A nanobody against a plant DUF538 protein

The starting design is a nanobody that sits against strands and loops of a DUF538 domain-containing protein from flowering plants (Mesangiospermae), making contact mostly through CDR2 and CDR3. All structures and binding outcomes here are computed predictions, not measurements.

Target sequence: MSQQVIANHRENAEVYTDPVVCKQKSLELLKEINMPNGLLPLEDIVEVGRNPETGFVWLKQNKAKEHKFKKIGKLVWYDTEVTAFVEDRRMKKLTGVKSKEILIWVTLSDITISDPESKKISFGTPTGLSRSFPVSAFEEEEEEEKEEKEEEKK

Starting nanobody: DVQLVESGGGSVQAGGSLRLSCAASGKTSNIIAMGWFRQAPGKEREGVAAGSTIEPSTYYADSVKGRFTVSLDNAENTVYLQMNSLKPEDTALYYCAAESLPDGTTYYFSTTIYWGQGTQVTVSS

The two are predicted to dock like this:
Amino acid sequence: MSQQVIANHRENAEVYTDPVVCKQKSLELLKEINMPNGLLPLEDIVEVGRNPETGFVWLKQNKAKEHKFKKIGKLVWYDTEVTAFVEDRRMKKLTGVKSKEILIWVTLSDITISDPESKKISFGTPTGLSRSFPVSAFEEEEEEEKEEKEEEKK
Amino acid sequence: DVQLVESGGGSVQAGGSLRLSCAASGKTSNIIAMGWFRQAPGKEREGVAAGSTIEPSTYYADSVKGRFTVSLDNAENTVYLQMNSLKPEDTALYYCAAESLPDGTTYYFSTTIYWGQGTQVTVSS
């Protein structure tokens, strides 16, 4: 279970439990690794941890969530514990995330932006299958536009 | 392309059992899931059960859980639906479906779904 892996990486990790801080830290993580800011739309995040030595991250929420990415019409399920090893433009050994194809839910184990100029983000499975979408499908347009508009007013 | 051939439909009394089967032929190496949908007169087509060929997972509609069992024989590219404790509301045209990757690659943008022609299941009171 992910609890054992989290325990193994908790020593020397930065751990946050305040919900407002947890949300802030999840967004900071995505920005730091050059991932779209809407990639992890978790509700009620109760714990966020990051081990800088190993690259291991975890996010805990009160209950699992299904989220629809409207621009691509895809449902993605996020478990109560989502974990990954992160590096620039990549999440490896991802756990706690599944996407709905037509007939089945497919486990996702890798999220990668190989060429940032292509504006494509790829989702891989444990068996090596991969599927790509526009990066823009996973961006929170409201927050980025708000920041730009506030800067322009100044 | 993929062709699907269904069999096993028919008429039974309430409480009875039927076993549907569906064999896939053609470019079957790209199939990642097989399953069953049904459509009763005047209703939308709905998913009944499905199984994955790439991971150990199955799906069942709430209305059939505990009564229906889906199974796959990957070597024969065949999906089965064992239907037990049948009820009149299970009466429908049952369609086999196969979801396939394009072109036999591990990289893809979308999947393709293939449908069988359907096999009638009728459950009388």

Residues are numbered sequentially along each chain, without an antibody scheme. The target's Ile102, Leu103 and Ile104 form a hydrophobic patch, with Leu103 nestled among the binder's Ala33, Phe37, Ala50, Ala97, Glu99 and Ile113. In CDR2, Glu55 hydrogen bonds to the target's Thr107. In CDR3, Thr106 and Tyr108 pair backbone to backbone with the target strand running from Ser130 to Ser132.

Round 1 tries E55M+A98Y, which comes out behind the starting design in the prediction. The binder's Glu55 hydrogen bonds to both the backbone and side chain of target Thr107, while its Ala98 only grazes target Leu103. The variant cannot be placed reliably, but methionine's inability to replace those bonds is one plausible cost.

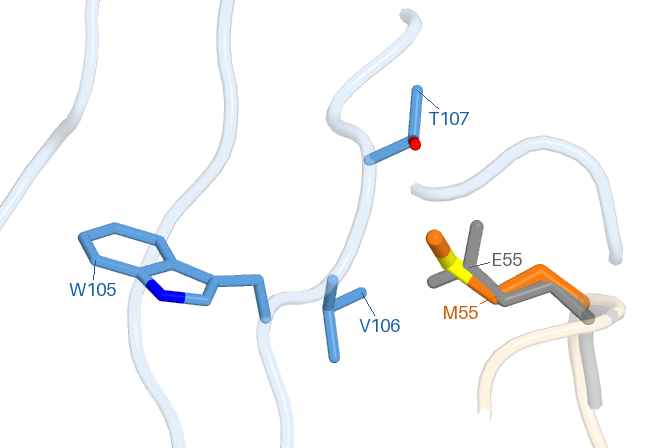
E55M beside target Trp105, Val106 and Thr107, with the old side chain gray, the new one orange and target residues blue. These views use one predicted model apiece and draw its polar contacts as dashes; the text follows the consensus of the predictions, so the two can differ.

In round 2, S52F+S110G also falls behind. The binder's Ser52 rests against target Ile104, and its Ser110 brushes target Arg131. Phenylalanine might crowd the first site and glycine might loosen CDR3, though there is no dependable structure to check.

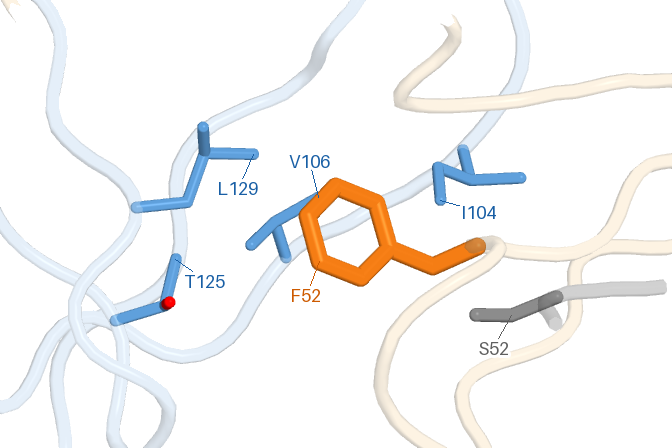
S52F with target Ile104, Val106, Thr125 and Leu129.

Round 3, S52K+S110G, lands behind as well, with its placement uncertain. A long, charged lysine may suit the target's Ile104 poorly, but this round and the previous one share S110G, so position 52 cannot take the blame alone.

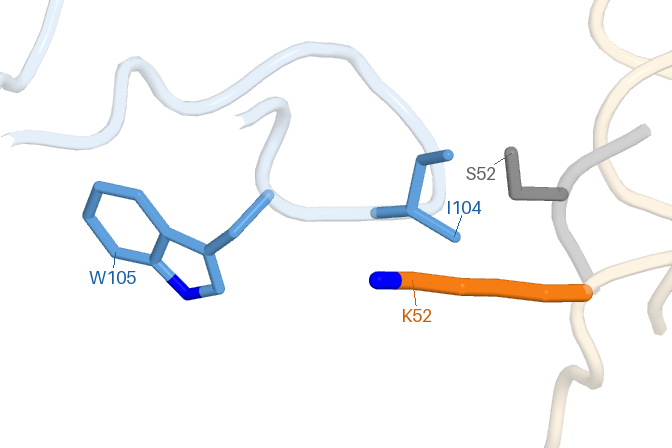
S52K near target Ile104 and Trp105.

For round 4, G51Y+I113T comes out behind. The binder's Gly51 hardly reaches target Ile104, whereas its Ile113 lies against target Ile102 and Leu103. The new contacts are unresolved, but a smaller, more polar threonine would probably cover that greasy pair less well.

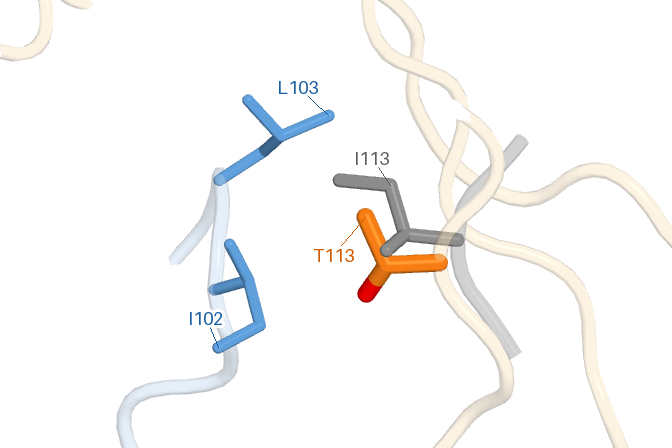
I113T next to target Ile102 and Leu103.

Round 5 tests E55T alone, and the prediction puts it behind. No convincing bound arrangement emerges. Threonine can hydrogen bond, but it is shorter than glutamate and uncharged, which suggests that engaging the target's Thr107 takes more than polarity.

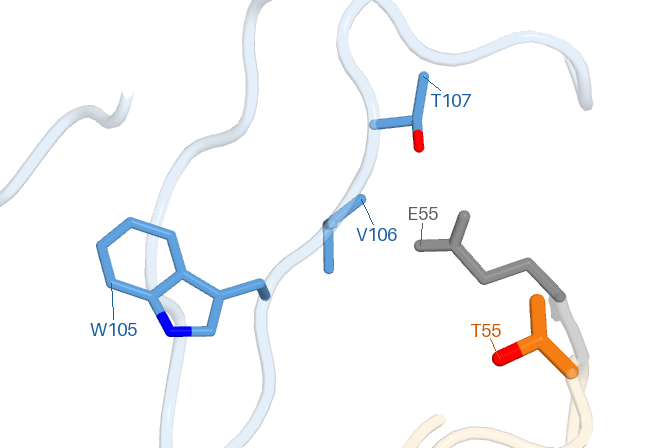
E55T with target Trp105, Val106 and Thr107.

Round 6 combines A50L+S52V+T111F and trails the starting design. Originally, binder Ala50 meets target Leu103, binder Ser52 meets target Ile104, and binder Thr111 skims target Glu101 and Ile102. All three substitutions add hydrophobic bulk, perhaps more than fits, although the variant's position is too uncertain to tell.

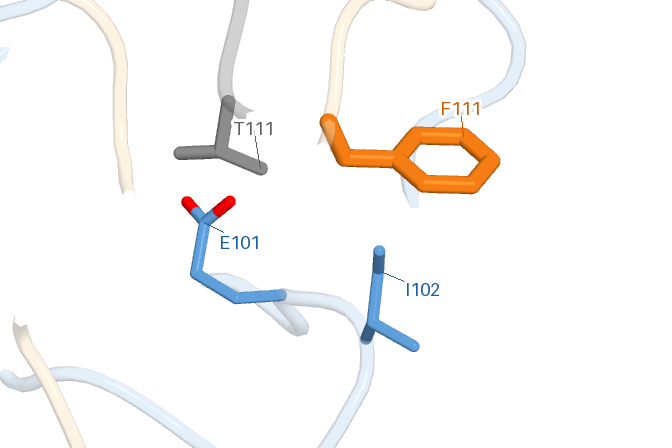
T111F beside target Glu101 and Ile102.

With G35N+A50Y, round 7 comes out far behind. Both binder positions border the target's Leu103, Gly35 only faintly. The model finds no trustworthy fit, and a reasonable inference is that the larger side chains fill the space this leucine needs.

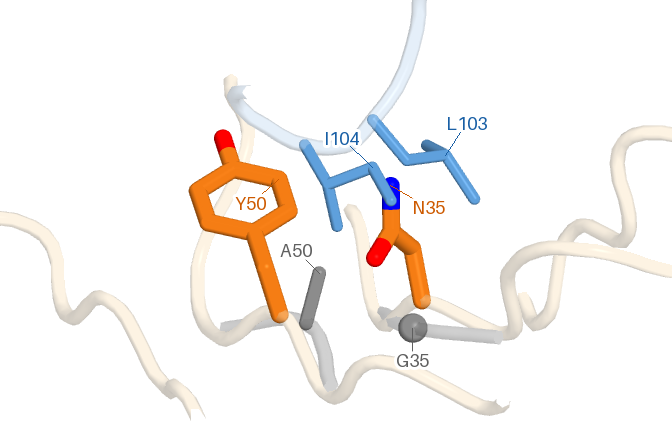
G35N+A50Y laid onto the earlier design's pose, with target Leu103 and Ile104.

Round 8 pairs G51Y+S52V and ends up behind, again without a settled binding mode. Both binder residues lie by the target's Ile104. Valine might seem a natural partner for isoleucine, but its branching or the neighboring tyrosine could disturb CDR2.

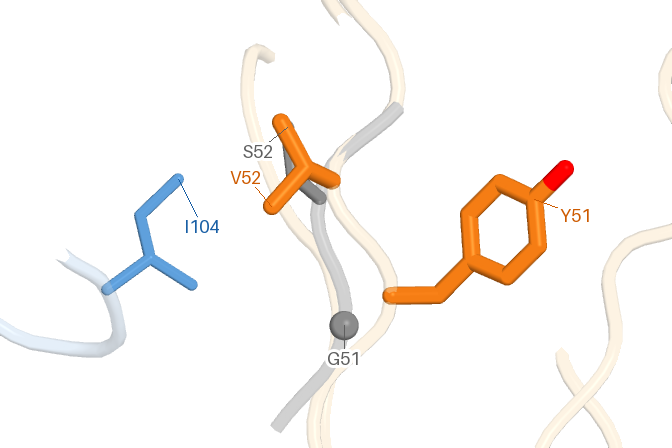
G51Y+S52V near target Ile104.

In round 9, L101N+Y108K falls behind. The binder's Leu101 leans on target Leu129, and its Tyr108 hydrogen bonds to target Glu101 while lying along target Ser130 and Arg131. Lysine could in principle pair with that glutamate, but no reliable structure shows it. Losing nonpolar surface at both positions may be the cost.

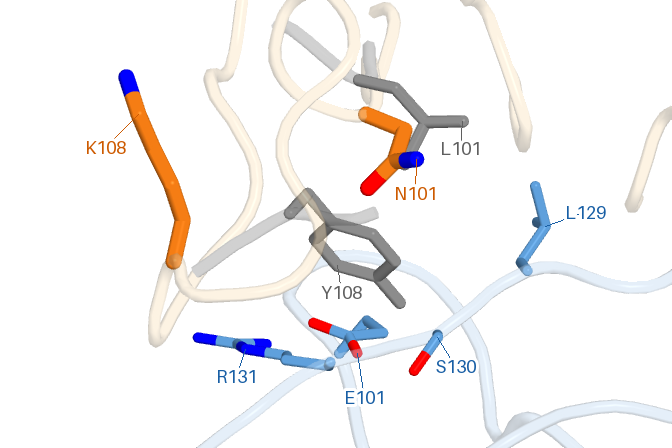
L101N+Y108K laid onto the earlier design's pose, with target Glu101, Leu129, Ser130 and Arg131.

Round 10 makes the single substitution Y107D, which comes out behind. The binder's Tyr107 rests on target Ser132, a contact that a short, charged aspartate probably cannot reproduce. Where the variant sits is unclear.

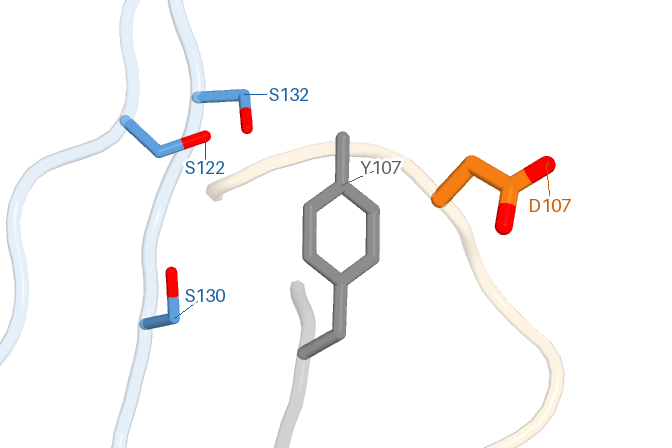
Y107D laid onto the earlier design's pose, with target Ser122, Ser130 and Ser132.

T106N, in round 11, comes out about level. Threonine and asparagine make the same backbone hydrogen bond to the target's Ser130, which may be why the side chain matters little. The starting design remains the running best.

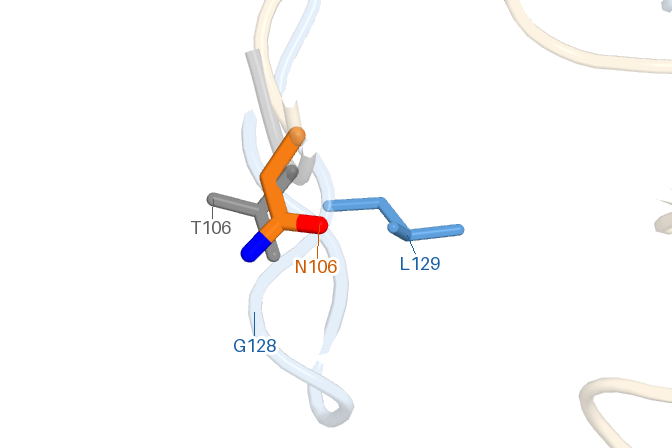
T106N near target Gly128 and Leu129.

Round 12 brings I32V+A33I+E55N, and the prediction places it behind. Binder Ile32 lightly brushes target Ile104 and Leu129, and binder Ala33 sits against target Leu103 and Ile104. The new contacts cannot be read with confidence. Crowding at position 33 and loss of the glutamate's bonds to target Thr107 are both possible causes.

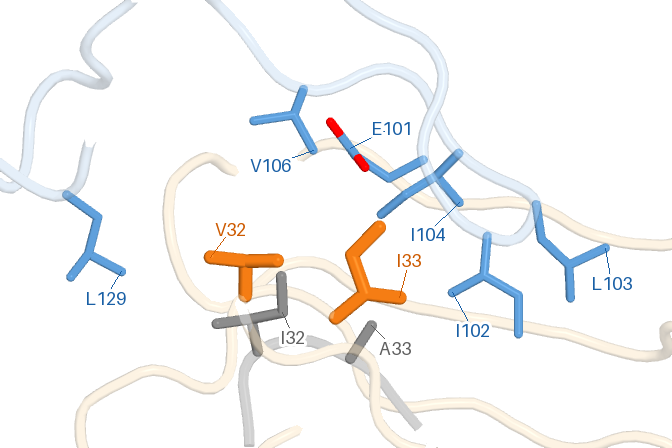
I32V+A33I with target residues including Leu103, Ile104 and Leu129.

Round 13 tries A98V, which comes out ahead and becomes the running best. Valine, like alanine, only grazes the target's Leu103, so its own contacts do not explain the gain. Elsewhere, the binder's Ile32 and Tyr59 settle against target Ile104, and Tyr59 hydrogen bonds to the backbone of target Trp105. The valine may subtly change how the nanobody is seated.

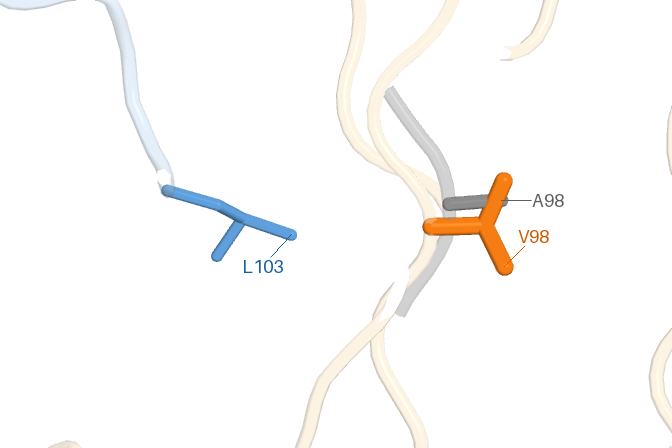
A98V beside target Leu103.

Round 14 adds L101Y+T106S+Y107D to that design and moves ahead of it. Where the binder's Leu101 met only target Leu129, Tyr101 spreads across target Thr125, Leu129, Ser130 and Arg131, a mixed surface suited to a ring with a polar tip. Binder position 106 loses its backbone bond to target Ser130, and binder Asp107 makes no lasting contact.

The surroundings shift too. Binder Ile54 gains target Thr125 and Thr127, and binder Phe109 gains target Ile72, while the binder's Ile32, Ser52 and Tyr59 come away from target Ile104. Tyr101 is a plausible source of the improvement, especially as Y107D alone fell behind, but no variant isolates it. All three substitutions carry forward.

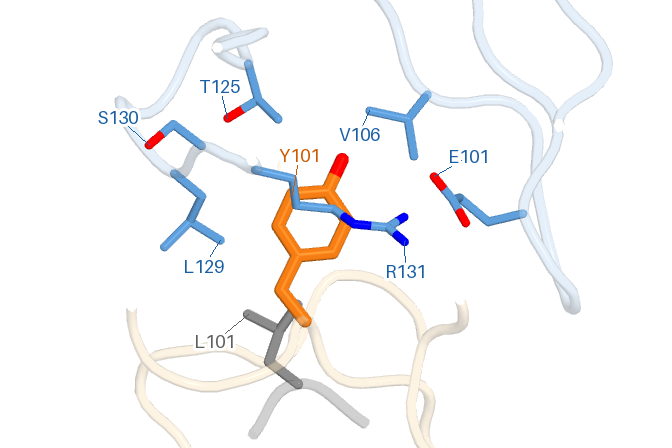
L101Y with target residues including Thr125, Leu129, Ser130 and Arg131.

In round 15, I54F+E99Y comes out ahead of the running best, and both are kept. The binder's Glu99 hydrogen bonded to the backbone of target Ile102 and Leu103, but sat close to another negative charge, target Glu101. Tyrosine gives up those bonds, removes the likely repulsion and lies across target Ile102, Leu103 and Ile104. Binder Phe54 keeps target Val106, Thr125 and Thr127 and adds Pro126, a good partner for an aromatic ring.

Nearby, binder Ser57 bonds to the backbone of target Trp105, and binder Pro102 meets target Arg131. The target's Leu103 gains the binder's Tyr59 while losing its Ala33 and Ala97. Either substitution, or both, could account for the gain.

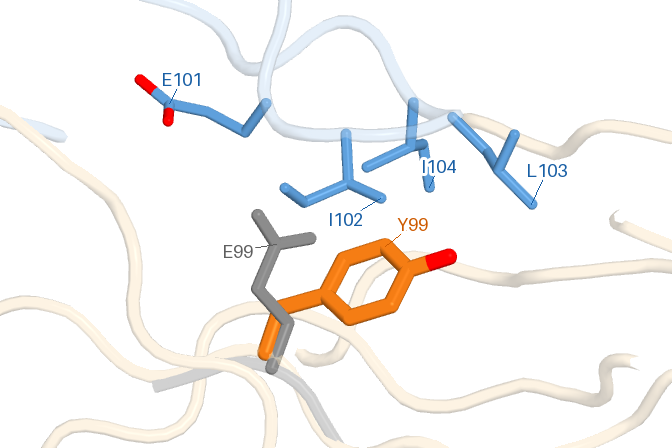
E99Y with target Glu101, Ile102, Leu103 and Ile104.

The best design overall carries I54F+A98V+E99Y+L101Y+T106S+Y107D. It comes out far ahead of the start in the prediction, with a confidently modelled interface.

Final nanobody: DVQLVESGGGSVQAGGSLRLSCAASGKTSNIIAMGWFRQAPGKEREGVAAGSTFEPSTYYADSVKGRFTVSLDNAENTVYLQMNSLKPEDTALYYCAVYSYPDGTSDYFSTTIYWGQGTQVTVSS

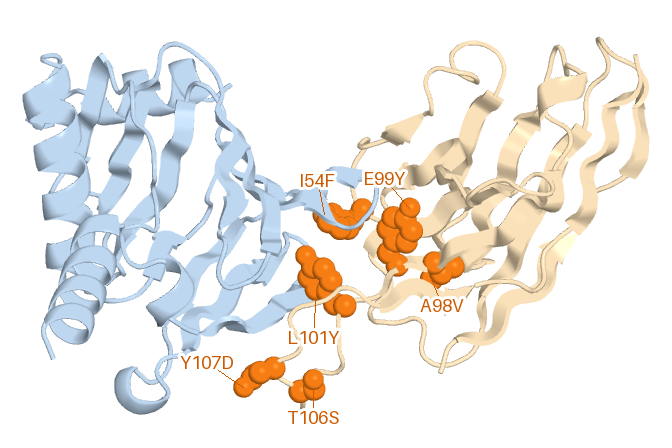
The whole final complex, with the target pale blue, the binder pale orange and side chains that differ from the start as orange spheres.

The predictions favor a binder that covers this target with aromatic side chains in particular places. The binder's Phe37, Tyr59 and Tyr99, along with Ile113, enclose the target's patch from Ile102 to Ile104. Binder Phe54 covers target Thr125 to Thr127, binder Tyr101 spans target Leu129 to Arg131, and binder Phe109 meets target Ile72 and Phe133.

Polar contacts complete the modelled interface: binder Glu55 to target Thr107, binder Ser57 to the backbone of target Trp105, and binder Thr111 to target Glu101 and Arg131. The original strand pairing through binder positions 106 and 108 appears dispensable.

The predictions disfavor replacing the binder's Glu55. More tentatively, since these substitutions came in combinations, they argue against an acid at binder position 99, near target Glu101, and against added bulk at binder positions 33, 35, 50, 51 and 52. Small residues there seem to leave the target's Leu103 and Ile104 the room they need.